Design review of a nanobody against dihydrofolate reductase

The target was an alphaproteobacterial dihydrofolate reductase, the enzyme that reduces dihydrofolate to tetrahydrofolate. The site lay mainly along two helical stretches and their neighbouring loops.

Target sequence: MFNFSLIVAVAENRVIGQNGSMPWDLPSDLSNFKKFTMNKPMIMGRKTWDSIGRPLPGRDNIVVTRQKKLKNDGVIFCENIEQSISKAEECAKKRNTKEIMVIGGEYLFNYFLKIASKIYYTQVHSSPDGDVFFPNFDKDLYNETFTGEITKMEGDSCSHRLKIFEKK

Starting nanobody sequence: QVKLQESGGGLVQPGGSLRLSCASSVPSSIVLIMGWYRQAPGKQRELVAGITDDDSTNYADSVKGRFTISRDDAKNTVFLQMNSLTTEDTAVYYCNAYAASPNYRVYYWGQGTQVTVSS

Co-folded model of the target and the binder:
Amino acid sequence: MFNFSLIVAVAENRVIGQNGSMPWDLPSDLSNFKKFTMNKPMIMGRKTWDSIGRPLPGRDNIVVTRQKKLKNDGVIFCENIEQSISKAEECAKKRNTKEIMVIGGEYLFNYFLKIASKIYYTQVHSSPDGDVFFPNFDKDLYNETFTGEITKMEGDSCSHRLKIFEKK
Amino acid sequence: QVKLQESGGGLVQPGGSLRLSCASSVPSSIVLIMGWYRQAPGKQRELVAGITDDDSTNYADSVKGRFTISRDDAKNTVFLQMNSLTTEDTAVYYCNAYAASPNYRVYYWGQGTQVTVSS
Repeated sequence: MFNFSLIVAVAENRVIGQNGSMPWDLPSDLSNFKKFTMNKPMIMGRKTWDSIGRPLPGRDNIVVTRQKKLKNDGVIFCENIEQSISKAEECAKKRNTKEIMVIGGEYLFNYFLKIASKIYYTQVHSSPDGDVFFPNFDKDLYNETFTGEITKMEGDSCSHRLKIFEKK
Repeated sequence: QVKLQESGGGLVQPGGSLRLSCASSVPSSIVLIMGWYRQAPGKQRELVAGITDDDSTNYADSVKGRFTISRDDAKNTVFLQMNSLTTEDTAVYYCNAYAASPNYRVYYWGQGTQVTVSS
């Protein structure tokens, strides 16, 4: 049985992006992101893939896009979400892990929130303009099993705090 | 602040060898790929070799079989062994570190070390 987890940085107004880029700089997210995704399959949309720019080592990079003729050594391109689930489960089995990560964007978060058991939720203390949002979800359906300290490290444009929500 | 420091450059005759070192203070908890780039006068900076945190390597075609990238995790140091050097290898060699997430992407660069291949 495989579990889907979301990992996301979310502004106070629920903005998660603007036209393919981030309205903040959070270098301190790098270590948490690496830690929580290492040795796991990652499902992402094309815009998230473009923002990363190259395959991330030690993890399966699964990209959902309807674009044809995409090739990159180290990337599994899928035409739809159902295909991405199937590929992610194959990869998870090979890695002997049960957790499949969904790393964005809005379309994938909307779909996977319905079936995810866990959300790695970095609350960003900002309310920027944006056109991409994390879905509203009923927090009463979740336990907040971890609440991190408020952090602002060198190079962060704003303070933030990691929260982990696990479905009841 | 300087996060990567190259050493080992110098003057060498064609056919000779050099070993470059790059000491890193970039935290290993964030680094995904370390690498070497080079820039000859009047040219664009180009990739020479890269090594991932799980020891996968890649090389530019012009250096395959002659250059070897490696690292010493205990010293947080990356090396480039350069053999069978030609005048075409003359350049400033830069160490590089790459880290990324959906929320931030960064390249760290050293200040470079000169390699000159000349009779």

Numbering runs sequentially along each chain and follows no antibody scheme. At the start, the binder's CDR1 and CDR2 loops gathered around target Lys34 and Pro57, while CDR3 reached target Asp29, Leu30, Phe33 and Ile52. All structures and outcomes were computed, with no experiment behind them. Each variant was built on and compared with the working design, meaning the best so far.

1. The I33Y+T52M+N103W variant was predicted to reduce binding sharply relative to the starting design. Binder Ile33 had grazed target Arg54, binder Thr52 had rested on target Pro57, and binder Asn103 had hydrogen-bonded to target Asp29. The larger side chains may have crowded the site, but no reliable complex emerged and no single swap could be blamed.

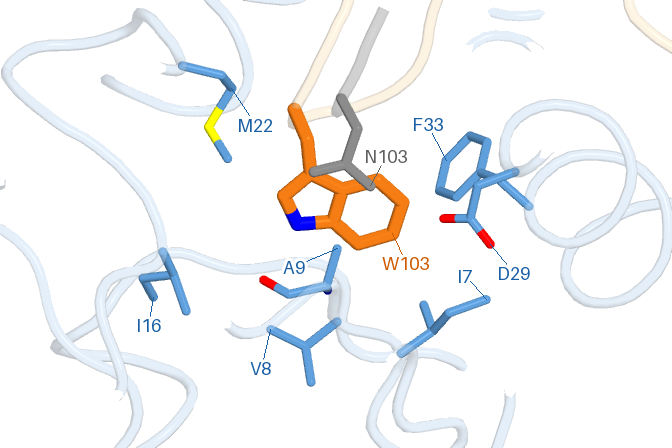
The N103W swap near target Ile16, Met22, Asp29 and Phe33, with the old side chain gray, the new one orange and target residues blue. The close-ups each come from a single predicted structure, whose polar contacts are dashed; the text counts only contacts that most of the models share.

2. With Y107K in place, the binder was predicted to fall far short of the working design. Tyr107 in CDR3 had only brushed target Arg54. A lysine there might repel that arginine, but the variant could not be placed with confidence, so this remained a guess.

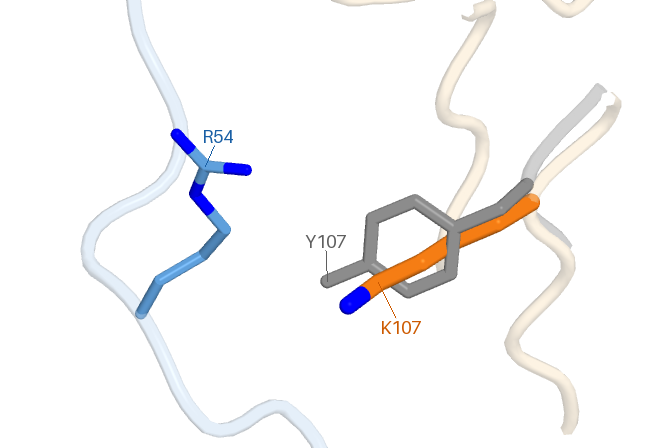
The Y107K swap beside target Arg54.

3. The P102A variant was about level with the working design in predicted binding, and was not kept. Pro102 in CDR3 had touched target Phe33, Thr48 and Ile103, whereas the smaller alanine retained only Ile103. Binder Tyr98 gained target Leu56, and binder Tyr104 lost target Pro27. The proline ring seemed dispensable.

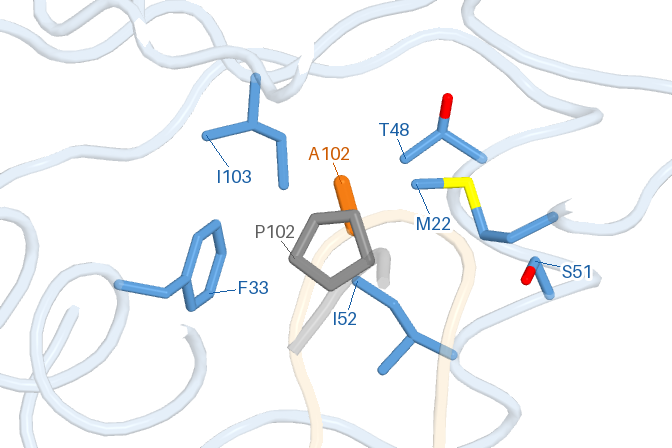
The P102A swap among target Phe33, Thr48 and Ile103.

4. The computed effect of S29P+I30L+I33D was a large loss of binding. In CDR1, Ser29 had skimmed target Ser31 and Lys34, while binder Ile30 had lain against target Leu30 and Ser31. Proline may have distorted the loop, or aspartate may have been unwelcome at binder position 33, but there was no dependable pose to inspect.

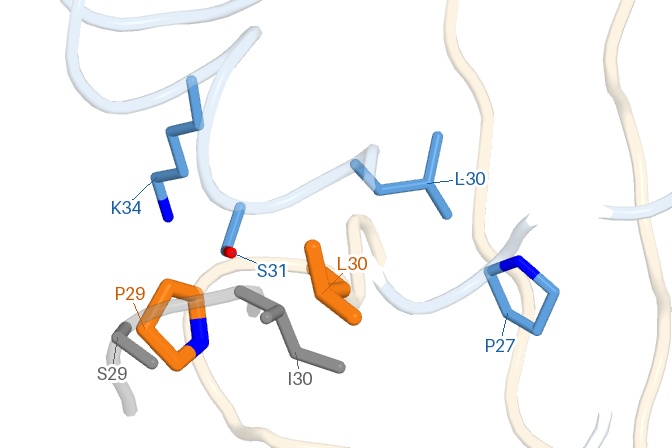
The I30L and S29P swaps near target Pro27, Leu30, Ser31 and Lys34.

5. With A99L, the modelled binder greatly underperformed the working design. Ala99 in CDR3 had sat against target Leu30, and the variant found no convincing placement. The likely reading was that a methyl group fitted where a branched leucine could not.

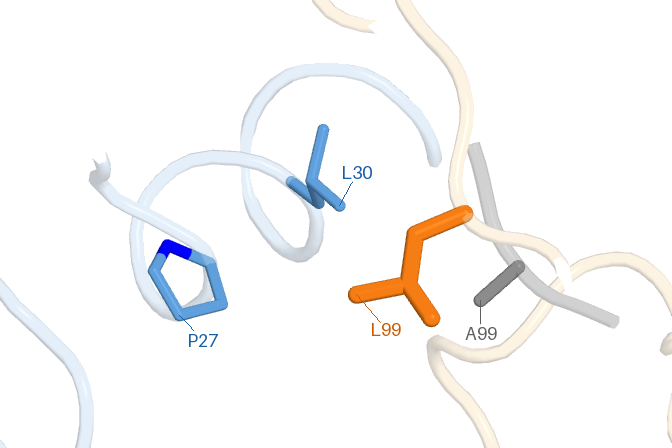
The A99L swap beside target Pro27 and Leu30.

6. The D53E+S101N+P102A variant was a stronger predicted binder and became the working design. Glu53 in CDR2 kept the salt bridge to target Lys34 but no longer packed against it. Binder Asn101 gave up serine's hydrogen bond to target Asp29 and added target Leu30 to its contact with Phe33. Binder Ala102 touched target Phe33 and Ile103 but not Thr48, and binder Tyr98 gained target Leu56. Since P102A alone had been neutral, the gain probably came from the other swaps or the combination.

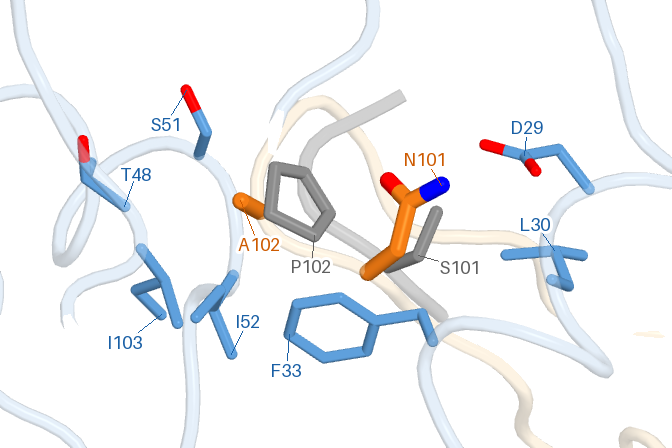
The P102A and S101N swaps among target Asp29, Leu30, Phe33 and Ile103.

7. The L32E swap improved predicted binding and was carried forward. Leu32 in CDR1 had leaned on target Lys34 and Pro57. Glutamate kept Lys34, traded Pro57 for target Leu56 and formed a salt bridge with target Arg59, plausibly because its carbon stem could pack while its charged tip met a basic patch. Binder Ile33 also settled onto target Arg54, while binder Ala102 lost target Phe33.

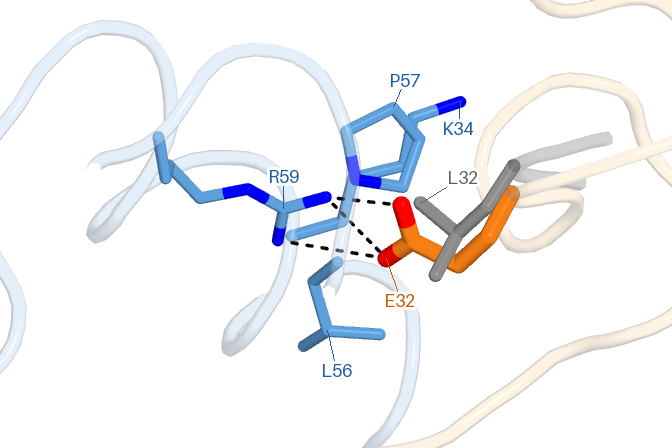
The L32E swap with target Lys34, Leu56, Pro57 and Arg59.

8. With Y108F in place, the binder was predicted to roughly match the working design, which stayed unchanged. Neither ring at this CDR3 position made lasting contact with the target, so the hydroxyl apparently contributed little.

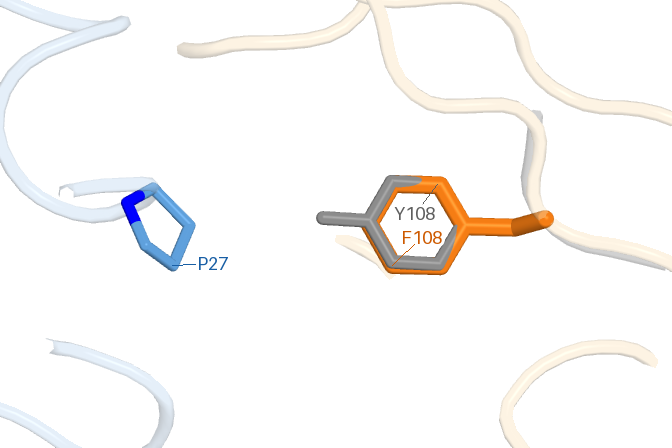
The Y108F swap with target Pro27.

9. The E53F variant was essentially no different in computed binding and was set aside. Binder position 53 lost its salt bridge to target Lys34, and the ring instead lay against target Lys34, Met38 and Pro57. Nonpolar contact seemed to compensate for the lost charge pair.

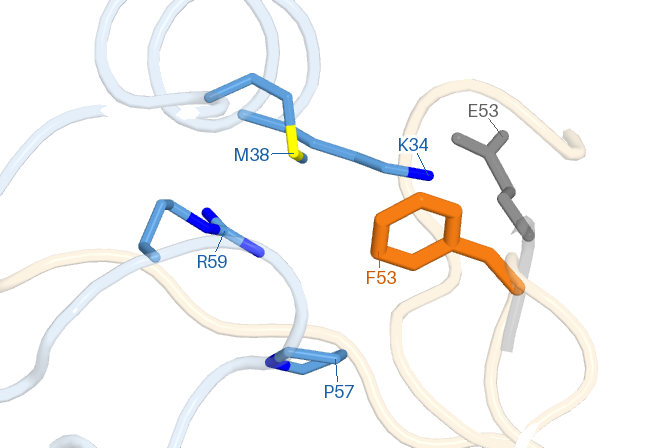
The E53F swap near target Lys34, Met38 and Pro57.

10. The E32D+Y104W+Y108I variant reduced predicted binding. The shorter binder Asp32 still paired with target Arg59 but exchanged target Lys34 and Leu56 for Pro57. Trp104 in CDR3 kept target Leu30 and added Pro27, while binder position 108 remained disengaged. Lost reach at position 32 was a plausible cause, though the swaps were not tested separately.

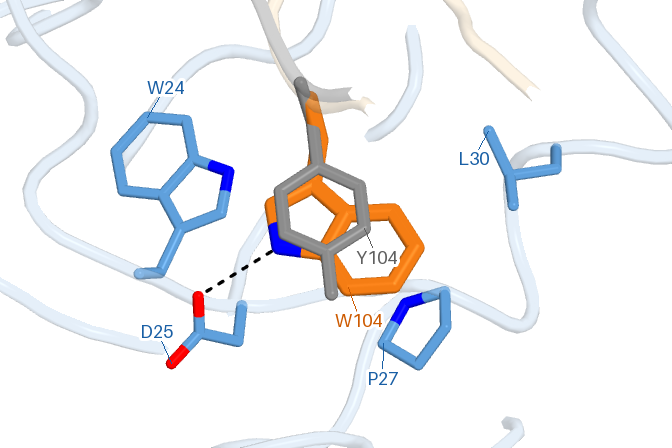
The Y104W swap near target Trp24, Asp25, Pro27 and Leu30.

11. With Y98F+N103L+R105A, the modelled binder about equalled the working design and did not replace it. In CDR3, Phe98 stayed on target Arg54 and Leu56 but lost tyrosine's hydrogen bond to the target Ile52 backbone. Binder residue 103 moved from target Met22 to Pro23 and Trp24. Binder Arg105 had hydrogen-bonded to the backbone of target Asp50 and Ser51, and alanine still held Ser51 through its own backbone. Binder Ile33 lost target Arg54. Gains and losses may have cancelled.

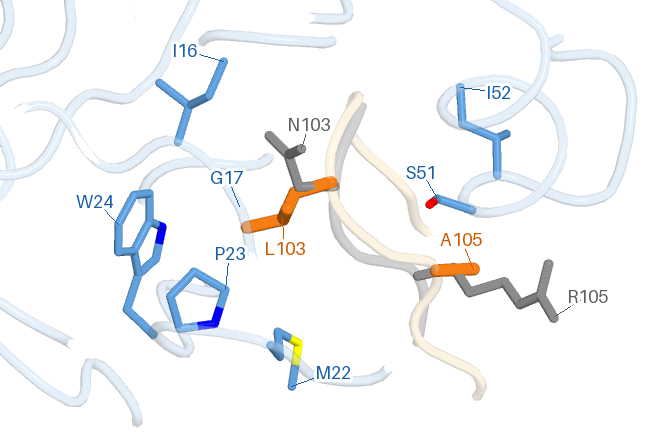
The N103L and R105A swaps with target Met22, Pro23, Trp24 and Ser51.

12. The E32Y variant was comparable to the working design in predicted binding, so glutamate stayed. Tyrosine gave up the salt bridge but spread across target Lys34, Leu56, Pro57 and Arg59, and binder Ala102 regained target Phe33. Spanning this patch seemed to matter more than carrying a charge.

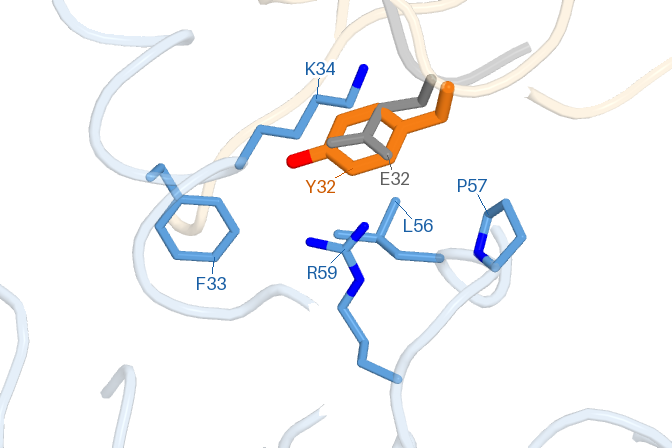
The E32Y swap among target Lys34, Leu56, Pro57 and Arg59.

13. The computed effect of S29T+V31T+Y107I was weaker binding. In CDR1, Thr29 remained marginal to target Ser31 and Lys34, and binder Thr31 kept the backbone hydrogen bond to that lysine. Binder Ile107 lacked tyrosine's faint contact with target Arg54. These small differences did not explain the decline.

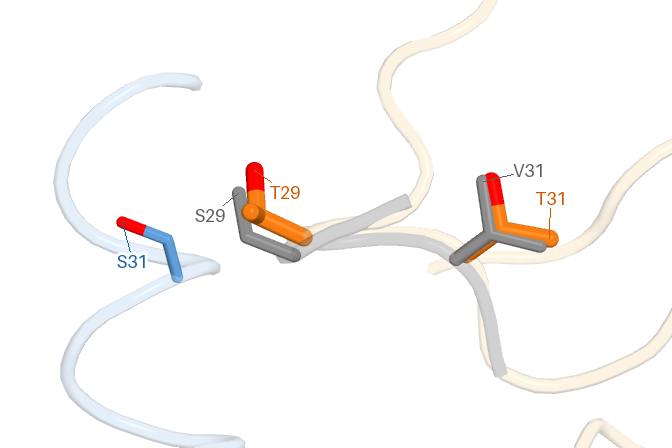
The S29T and V31T swaps beside target Ser31.

14. With R105L in place, the binder was predicted to trail the working design by a wide margin. Arginine's hydrogen bonds to the target Asp50 and Ser51 backbone and its packing against target Gly53 gave way to glancing contacts. Binder Ile33 again lost target Arg54. Alanine had been tolerated in variant 11 while bonded to target Ser51, so the damage probably came from losing the hold on this backbone altogether.

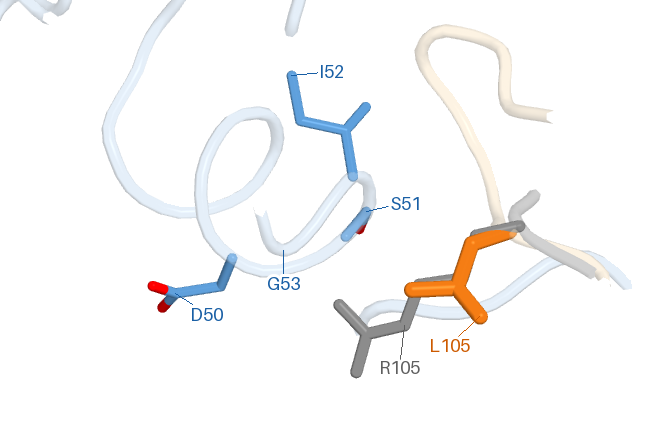
The R105L swap along target Asp50, Ser51, Ile52 and Gly53.

15. The S28Q variant was much the same as the working design in predicted binding and was not adopted. This CDR1 position hydrogen-bonded to target Lys34 through its backbone in both cases, which probably left the side chain free to vary.

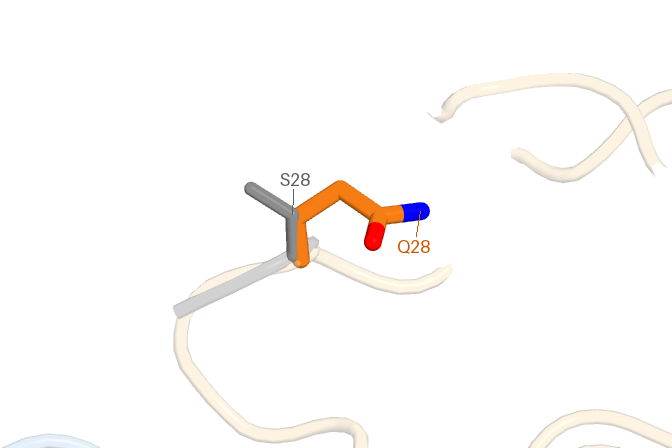
The S28Q swap, with no target residue close enough to be drawn.

The best design was variant 7, carrying L32E+D53E+S101N+P102A. Its interface was confidently modelled, and its predicted binding was far better than that of the starting nanobody.

Final sequence: QVKLQESGGGLVQPGGSLRLSCASSVPSSIVEIMGWYRQAPGKQRELVAGITEDDSTNYADSVKGRFTISRDDAKNTVFLQMNSLTTEDTAVYYCNAYAANANYRVYYWGQGTQVTVSS

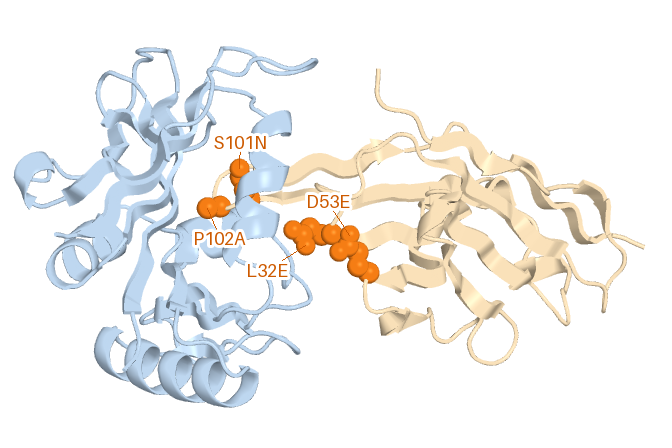
The final complex, with the target pale blue, the binder pale orange and the side chains changed from the start as orange spheres.

The predictions favored a binder that surrounded target Lys34, with backbone hydrogen bonds from binder positions 28 and 31 and either glutamate or phenylalanine at 53. Binder position 32 did best with glutamate or tyrosine, long enough to span target Lys34, Leu56 and Arg59. In CDR3, they favored an aromatic ring at 98 over target Arg54 and Leu56, small residues at 99 and 102, and a hydrogen bond from 105 to the target backbone near Ser51. Binder Asn101, against target Leu30 and Phe33, belonged to a favorable combination.

The clearest swaps to avoid were A99L, R105L and Y107K. Combinations that altered binder positions 29, 30, 31 or 33 also lowered predicted binding, as did E32D+Y104W+Y108I, although the responsible swaps were never isolated.